# Fitting a nanobody to a DUF2283 domain-containing protein

A tyrosine on one of the target's strands, able both to hydrogen-bond and to offer an aromatic face, is the most distinctive residue of this site. Around it lie nonpolar strand residues and loops rich in charge. The target is a DUF2283 domain-containing protein from a Planctomycetota bacterium, possibly just one domain of it, and the binder is a 126-residue nanobody.

Target sequence: MRILYDRQTDTAYLLLSDDAEKSRTHACDPIDVNGEINLDFGPDGELIGLEVQQARRMLPADLLATAEKKRISSRIAPPSVPPPMT

Starting nanobody: QVQLVESGGGSVQAGGSLRLSCAASGNISSIKSMGWFRQAPGKEREGVAALRTSDGTTYYADSVKGRFTVSLDNAKNTVYLQMNSLKPEDTALYYCAASRVRLGNRLSEEKLVDYWGQGTQVTVSA

Predicted structure:
Amino acid sequence: MRILYDRQTDTAYLLLSDDAEKSRTHACDPIDVNGEINLDFGPDGELIGLEVQQARRMLPADLLATAEKKRISSRIAPPSVPPPMT
Amino acid sequence: QVQLVESGGGSVQAGGSLRLSCAASGNISSIKSMGWFRQAPGKEREGVAALRTSDGTTYYADSVKGRFTVSLDNAKNTVYLQMNSLKPEDTALYYCAASRVRLGNRLSEEKLVDYWGQGTQVTVSA
Repeated sequence: MRILYDRQTDTAYLLLSDDAEKSRTHACDPIDVNGEINLDFGPDGELIGLEVQQARRMLPADLLATAEKKRISSRIAPPSVPPPMT
Repeated sequence: QVQLVESGGGSVQAGGSLRLSCAASGNISSIKSMGWFRQAPGKEREGVAALRTSDGTTYYADSVKGRFTVSLDNAKNTVYLQMNSLKPEDTALYYCAASRVRLGNRLSEEKLVDYWGQGTQVTVSA
């Protein structure tokens, strides 16, 4: 498991698989999870990653301290296809 | 740990062709995808093409499909981008990219790239 983090957008990505195409994204109900969490699934229905907004609030600080620095957009498109390239 | 060196950029007229090369060195055994991104002036960097290193499966952005071909020479650890039927909108700084993740249909997800080259300029004049 790898953790990717963009400090400027405060967005984390938990990468659970190195070897899966993305089939769909599910946006969790923000009231139910008290935040913005998006679940990425592969073609066989497996969970391959999670995008977590407001990561400093939503994730343990010790976990974020281990994250790899990346550029991650904070804007989420509605899932029925992969997000737009821009 | 992985170094990527691009070459082959330049200027051509519309309808022309160029071939970009990217030589990989270092700890390359962990690399599952290699490919190309580009950034036009004033635009965000976008995925162009990717190749899975295990079996050579290729993926392309819709804007280049049918015109560009990505390929790998395993003996030289070099990925190529053959660009045909070039258009002025293909003008950009082209970056070689390598990842420990299979990029596949996730070309737009720059966060999955682990190593970048320095970039090579491609200019297509009308």

Every structure and every change in binding described here is computed, and none has been checked by experiment. Numbering runs sequentially along each chain and follows no antibody scheme.

The nanobody binds mainly through its third variable loop, CDR3. Each design makes one or two swaps in the nanobody and is compared with the baseline, the best design so far.

## 1. What does leucine 112 to valine do in CDR3?

Result: The swap is predicted to destabilize the complex greatly.

Leu112 rests against the target's Leu15, a strand residue. With valine, the model finds no reliable binding arrangement. Valine is also nonpolar, but it is shorter and branches nearer the backbone, so it may not reach its partner.

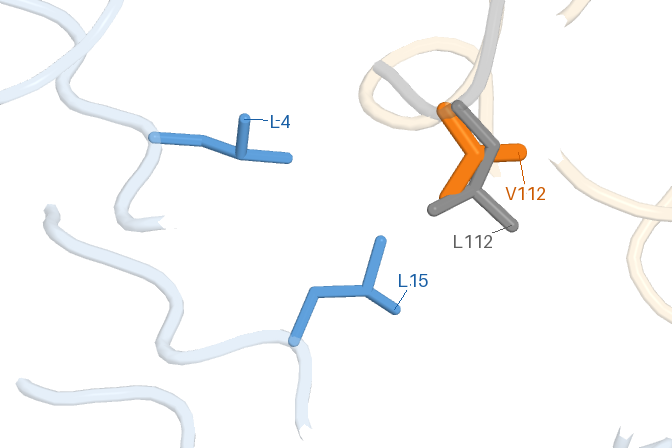
Leucine 112 to valine near the target's Leu4 and Leu15, with the old side chain gray, the new one orange and target residues blue. Throughout, dashed lines are the polar contacts of just the one model drawn; the description keeps to bonds found in a majority of the models.

## 2. What about arginine 100 to alanine with asparagine 105 to tyrosine?

Result: The modelled interaction gets much weaker.

In CDR3, Arg100 forms a salt bridge with the target's Glu68, while Asn105 hydrogen-bonds to the backbone of the target's Lys22. Alanine removes a charge and tyrosine adds bulk. The variant cannot be placed with confidence, and either swap could be responsible.

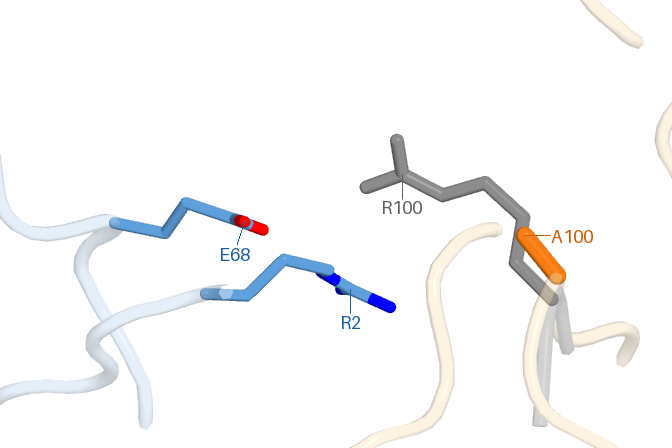
Arginine 100 to alanine, with the target's Arg2 and Glu68.

## 3. How does glutamate 109 to tryptophan fare?

Result: This CDR3 swap brings a large predicted loss.

Glu109 pairs with the target's Lys22, though it also sits near the like-charged Asp40. Tryptophan would relieve that repulsion but cannot form the salt bridge, and no dependable complex emerges. The attraction probably matters more, or the ring may be too large.

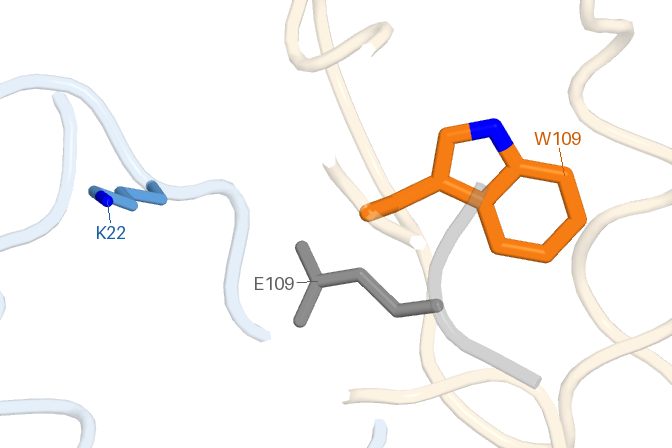
Glutamate 109 to tryptophan, beside the target's Lys22.

## 4. What follows from valine 113 to methionine?

Result: Predicted binding is about unchanged, and the baseline stays.

Val113, in CDR3, hydrogen-bonds to the target's Lys70 through its backbone, and methionine does the same. The neighbouring Leu112 loses its packing against the target's Leu15 at no evident cost, so that contact alone may not explain what leucine contributes.

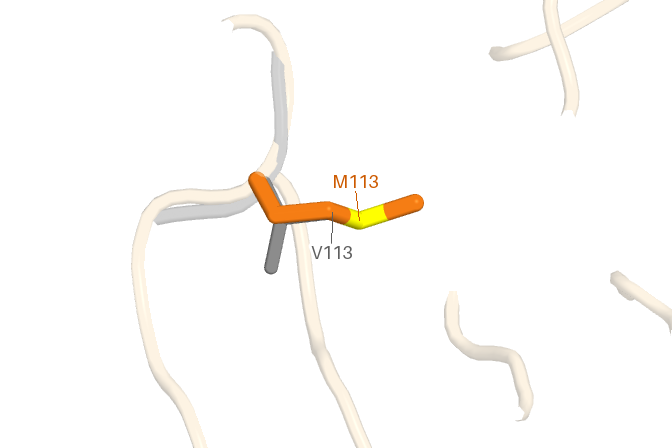
Valine 113 to methionine, with no target residue near enough to draw.

## 5. What does leucine 112 to aspartate do?

Result: It is predicted to weaken binding sharply.

Aspartate puts a charge where leucine meets the target's nonpolar Leu15, and the binding mode becomes uncertain. Burying a carboxylate without a partner is costly. Taken with valine, this suggests that both the shape and the nonpolar character of leucine matter.

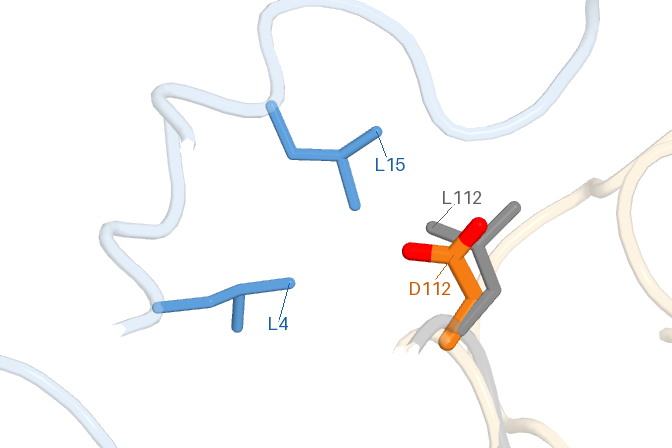
Leucine 112 to aspartate, near the target's Leu4 and Leu15.

## 6. What about tyrosine 59 to methionine with aspartate 114 to proline?

Result: Together they are predicted to destabilize the complex severely.

Tyr59, in CDR2, only grazes the target's Glu21, whereas Asp114 in CDR3 forms salt bridges with the target's Arg2 and Lys70. Proline removes that charge and constrains the backbone. It is the likelier cause, but the swaps come together and leave no trustworthy structure to inspect.

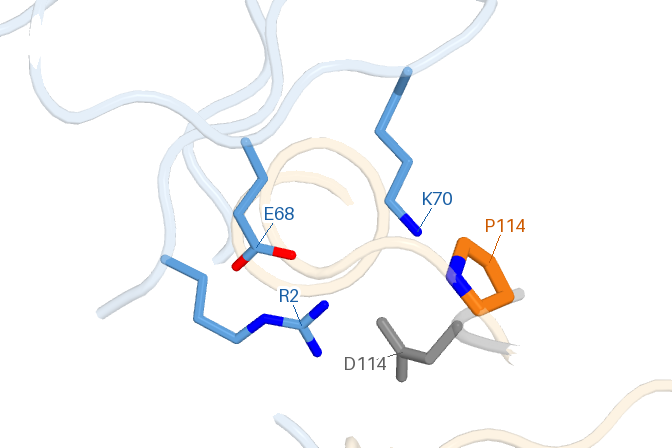
Aspartate 114 to proline, with the target's Arg2, Glu68 and Lys70.

## 7. How does arginine 106 to phenylalanine fare?

Result: The modelled interaction gets weaker.

Arg106 in CDR3 hydrogen-bonds to the target's Tyr13, the strand tyrosine, and forms a salt bridge with Asp40. It also lies along Lys22 despite their like charges. Phenylalanine holds no lasting contact, and the nanobody shifts position. Arginine's long chain and charged tip appear to help set how the loop sits.

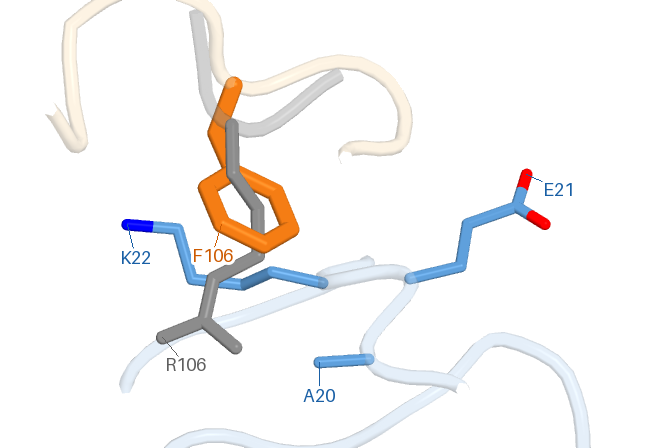
Arginine 106 to phenylalanine, with the target's Ala20, Glu21 and Lys22.

## 8. What follows from asparagine 105 to threonine with arginine 106 to serine?

Result: The pair gives a heavy predicted loss.

Both replacements are polar but short. Threonine may miss the target's Lys22 backbone, and serine is unlikely to span the distance to Tyr13 and Asp40. The model settles on no convincing arrangement, and the two effects cannot be separated.

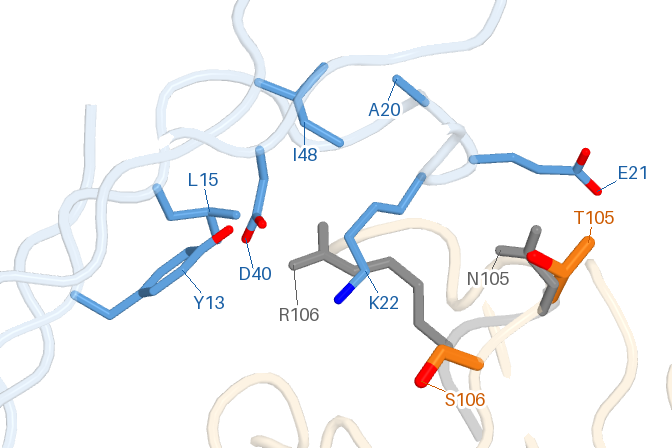
Asparagine 105 to threonine and arginine 106 to serine, with target residues including Tyr13, Lys22 and Asp40.

## 9. What does aspartate 114 to tyrosine do?

Result: The complex is predicted to be far less stable.

Here position 114 changes alone. A neutral ring cannot replace aspartate's salt bridges to the target's Arg2 and Lys70, and the placement becomes unreliable. Escaping the nearby negative charge of the target's Glu68 seems poor compensation.

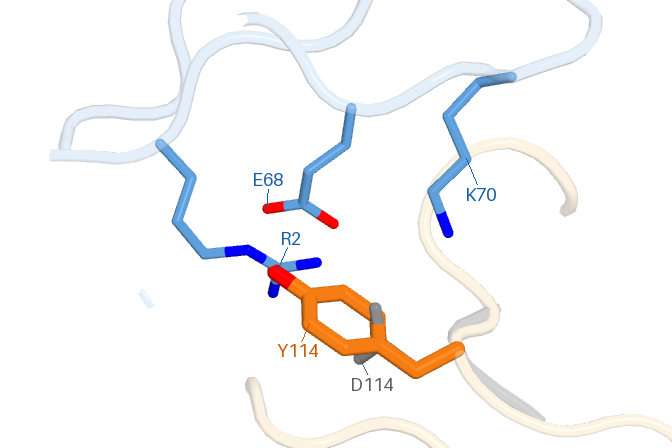
Aspartate 114 to tyrosine, with the target's Arg2, Glu68 and Lys70.

## 10. How about valine 113 to glutamate?

Result: The swap is predicted to weaken binding greatly.

Valine's bond to the target's Lys70 uses backbone atoms that glutamate also has, yet no well-defined complex forms in the model. The contacts do not explain this. An added negative charge beside the nanobody's Asp114 and near the target's Glu68 is one possibility.

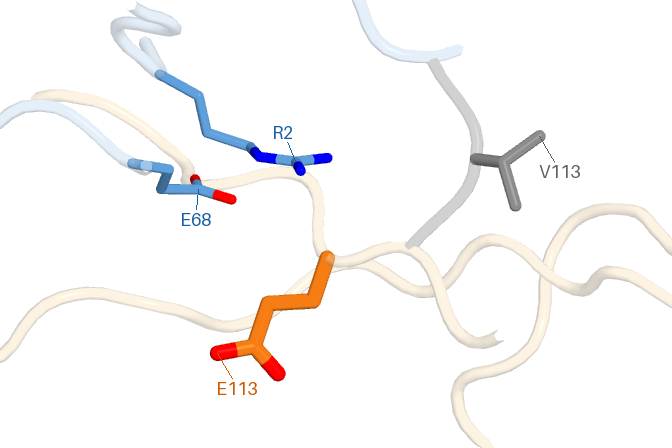
Valine 113 to glutamate, near the target's Arg2 and Glu68.

## 11. What comes of aspartate 114 to glutamate?

Result: The modelled interaction gets far weaker.

Glutamate keeps the charge and adds just one carbon, but the binding geometry is left unresolved. With the proline and tyrosine designs, this suggests that the carboxylate must sit precisely, meeting the target's Arg2 and Lys70 without crowding Glu68.

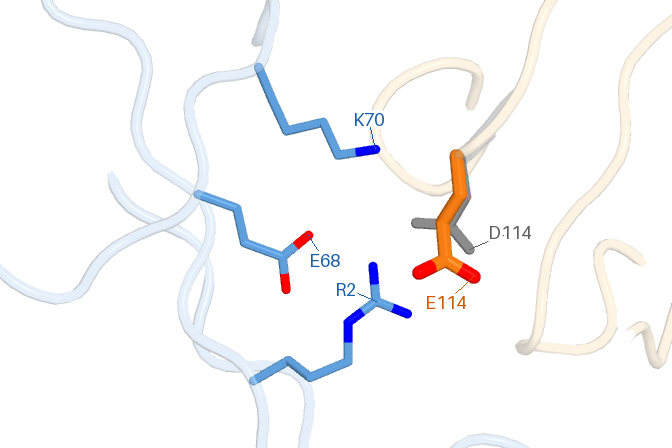
Aspartate 114 to glutamate, with the target's Arg2, Glu68 and Lys70.

## 12. What does arginine 100 to glutamate do?

Result: A large loss is predicted.

Arg100 is attracted to the target's Glu68 but lies near the like-charged Arg2. Reversing its charge could favor Arg2, yet it would oppose both Glu68 and the nanobody's own Asp114. The repulsion may dominate, as the variant has no credible placement.

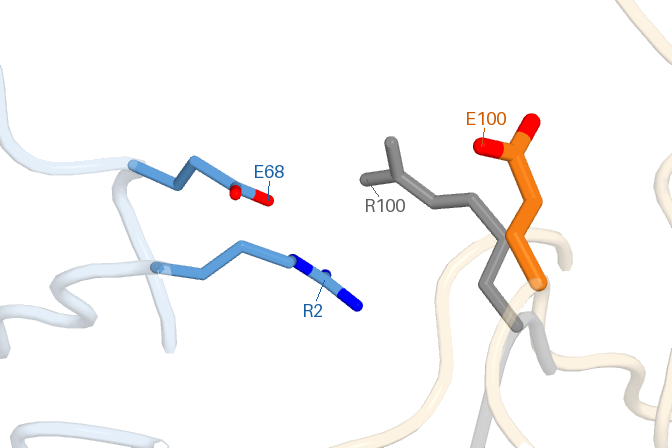
Arginine 100 to glutamate, with the target's Arg2 and Glu68.

## 13. What about arginine 106 to proline with glutamate 109 to aspartate?

Result: This pair is predicted to destabilize the complex strongly.

Proline cannot reproduce arginine's bonds to the target's Tyr13 and Asp40, and aspartate has less reach toward Lys22. With both changed and the structure uncertain, the effect of shortening position 109 alone remains unknown.

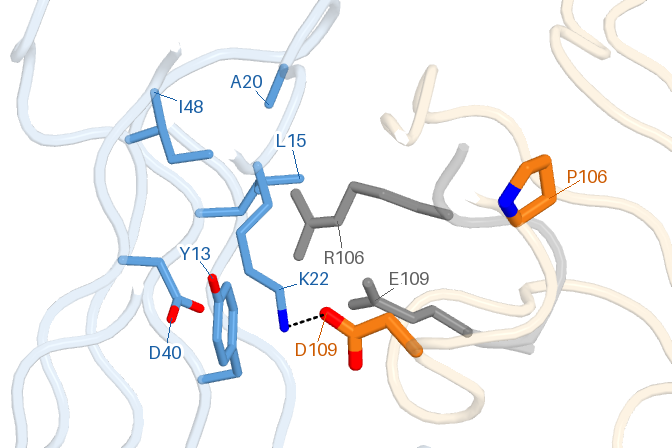
Arginine 106 to proline and glutamate 109 to aspartate, with target residues including Tyr13, Lys22 and Asp40.

## 14. What about tyrosine 59 to arginine with valine 113 to tyrosine?

Result: The pair is predicted to strengthen binding, and both swaps enter the baseline.

Where Tyr59 only brushed the target's Glu21, Arg59 forms a salt bridge with it. The nanobody's Asn105 also gains packing and a backbone hydrogen bond with Glu21, while Tyr113 keeps the backbone bond to the target's Lys70. A long, positive side chain suits this acidic loop, though neither swap can take the credit alone.

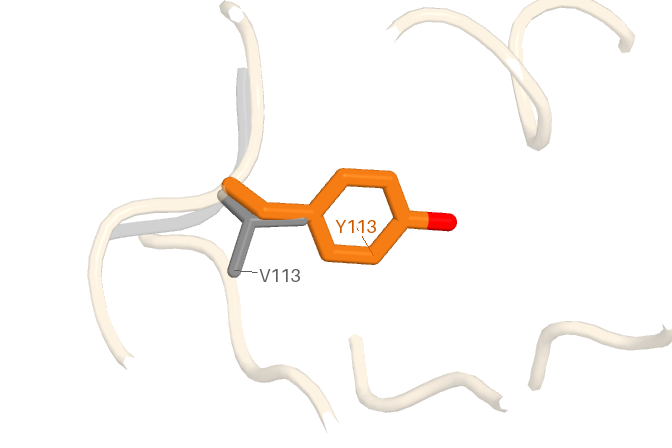
Valine 113 to tyrosine, with no target residue near enough to draw.

## 15. What does arginine 100 to lysine do?

Result: The modelled interaction gets stronger, and Lys100 is carried forward.

Lysine gives up the salt bridge to the target's Glu68, but it also eases the close approach to Arg2, which it now hardly meets. Elsewhere, the nanobody's Arg102 regains a salt bridge to the target's Asp19 that it had at the start. Given the earlier alanine and glutamate designs, a positive charge may help here, best kept clear of Arg2.

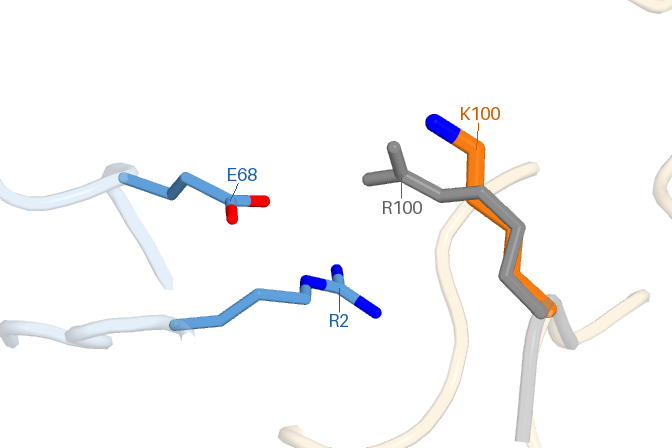
Arginine 100 to lysine, with the target's Arg2 and Glu68.

## 16. How does arginine 102 to threonine fare?

Result: It is predicted to weaken binding.

Arg102 in CDR3 packs against the target's Asp18 and Asp19 and forms salt bridges with both. Threonine keeps the backbone hydrogen bonds to Asp18 and Ala20 and the packing on Asp19, but loses the salt bridges and the packing on Asp18. The backbone seems to hold the loop in place while the side chain adds attraction.

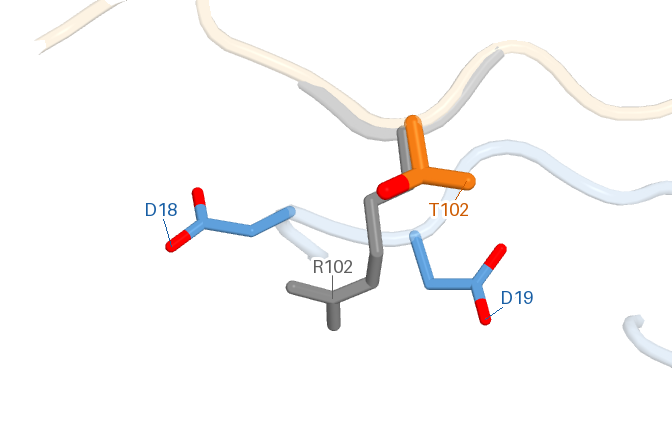
Arginine 102 to threonine, with the target's Asp18 and Asp19.

## 17. What follows from tyrosine 113 to phenylalanine?

Result: The predicted loss is large.

Only a hydroxyl is removed, yet the model can no longer position the nanobody reliably. Tyr113 bonds to the target's Lys70 through its backbone, so the contacts offer no explanation. Nor is a hydroxyl always needed, since valine and methionine both served in the starting background.

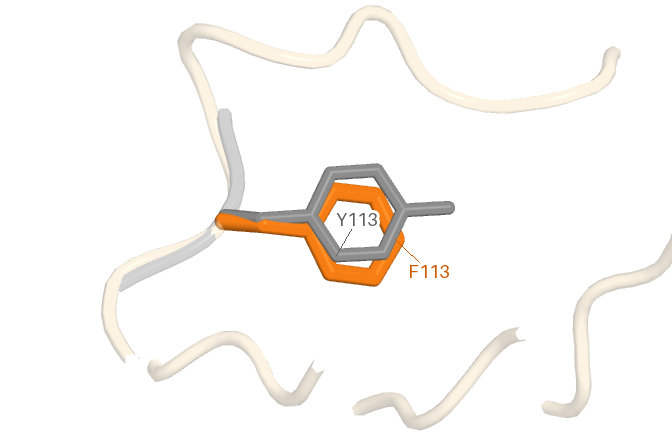
Tyrosine 113 to phenylalanine, with no target residue near enough to draw.

## 18. What about lysine 100 to glutamine with leucine 103 to tyrosine?

Result: The modelled interaction gets much weaker.

Both CDR3 residues touch the target only lightly, Lys100 at Arg2 and Leu103 at Ala20 and Glu21. The variant has no secure arrangement. Lost charge at 100 or added bulk at 103 could be the cause, but such slight contacts cannot settle it.

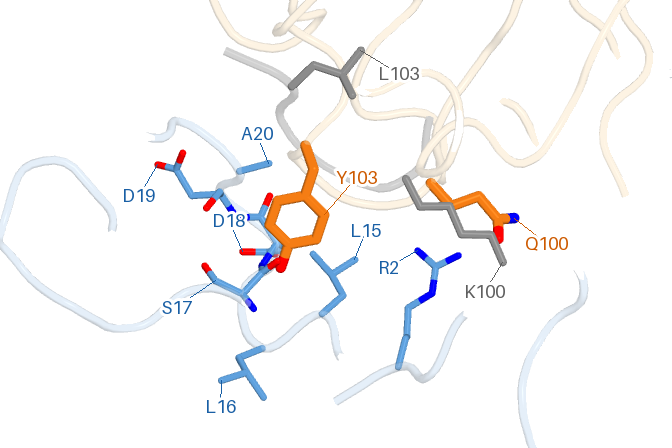
Lysine 100 to glutamine and leucine 103 to tyrosine, with target residues including Arg2, Asp18, Asp19 and Ala20.

## What this target wants from a binder

The best design is design 15, which carries tyrosine 59 to arginine, arginine 100 to lysine and valine 113 to tyrosine. It is predicted to bind far more strongly than the starting nanobody, with a confidently modelled interface.

Final nanobody: QVQLVESGGGSVQAGGSLRLSCAASGNISSIKSMGWFRQAPGKEREGVAALRTSDGTTRYADSVKGRFTVSLDNAKNTVYLQMNSLKPEDTALYYCAASKVRLGNRLSEEKLYDYWGQGTQVTVSA

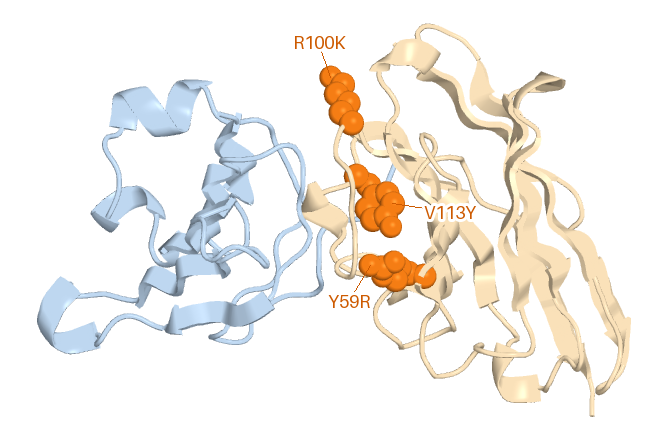
The final complex, with the target pale blue, the nanobody pale orange and the side chains that differ from the start as orange spheres.

The predictions favor positive side chains facing the target's acidic loop: Arg102 at Asp18 and Asp19, and Arg59 at Glu21, though Arg59 was only tested alongside Tyr113. The nanobody's unchanged Lys32, in CDR1, also pairs with Asp18.

Across the rest of the site, they favor Arg106 reaching the target's Tyr13 and Asp40, Glu109 meeting Lys22, and the short Asp114 between Arg2 and Lys70. Leu112 suits the target's nonpolar Leu15, while Lys111, never varied, packs against Leu4, Tyr13 and Ile72. Lysine is preferred at 100, and tyrosine is retained at 113 for reasons the contacts leave open.

The predictions argue against acids at 100, 112 or 113, and against replacing the charges at 102, 106, 109 or 114 with neutral side chains. They also caution against assuming that a similar residue will do: valine at 112, phenylalanine at 113 and glutamate at 114 each bring a large predicted loss.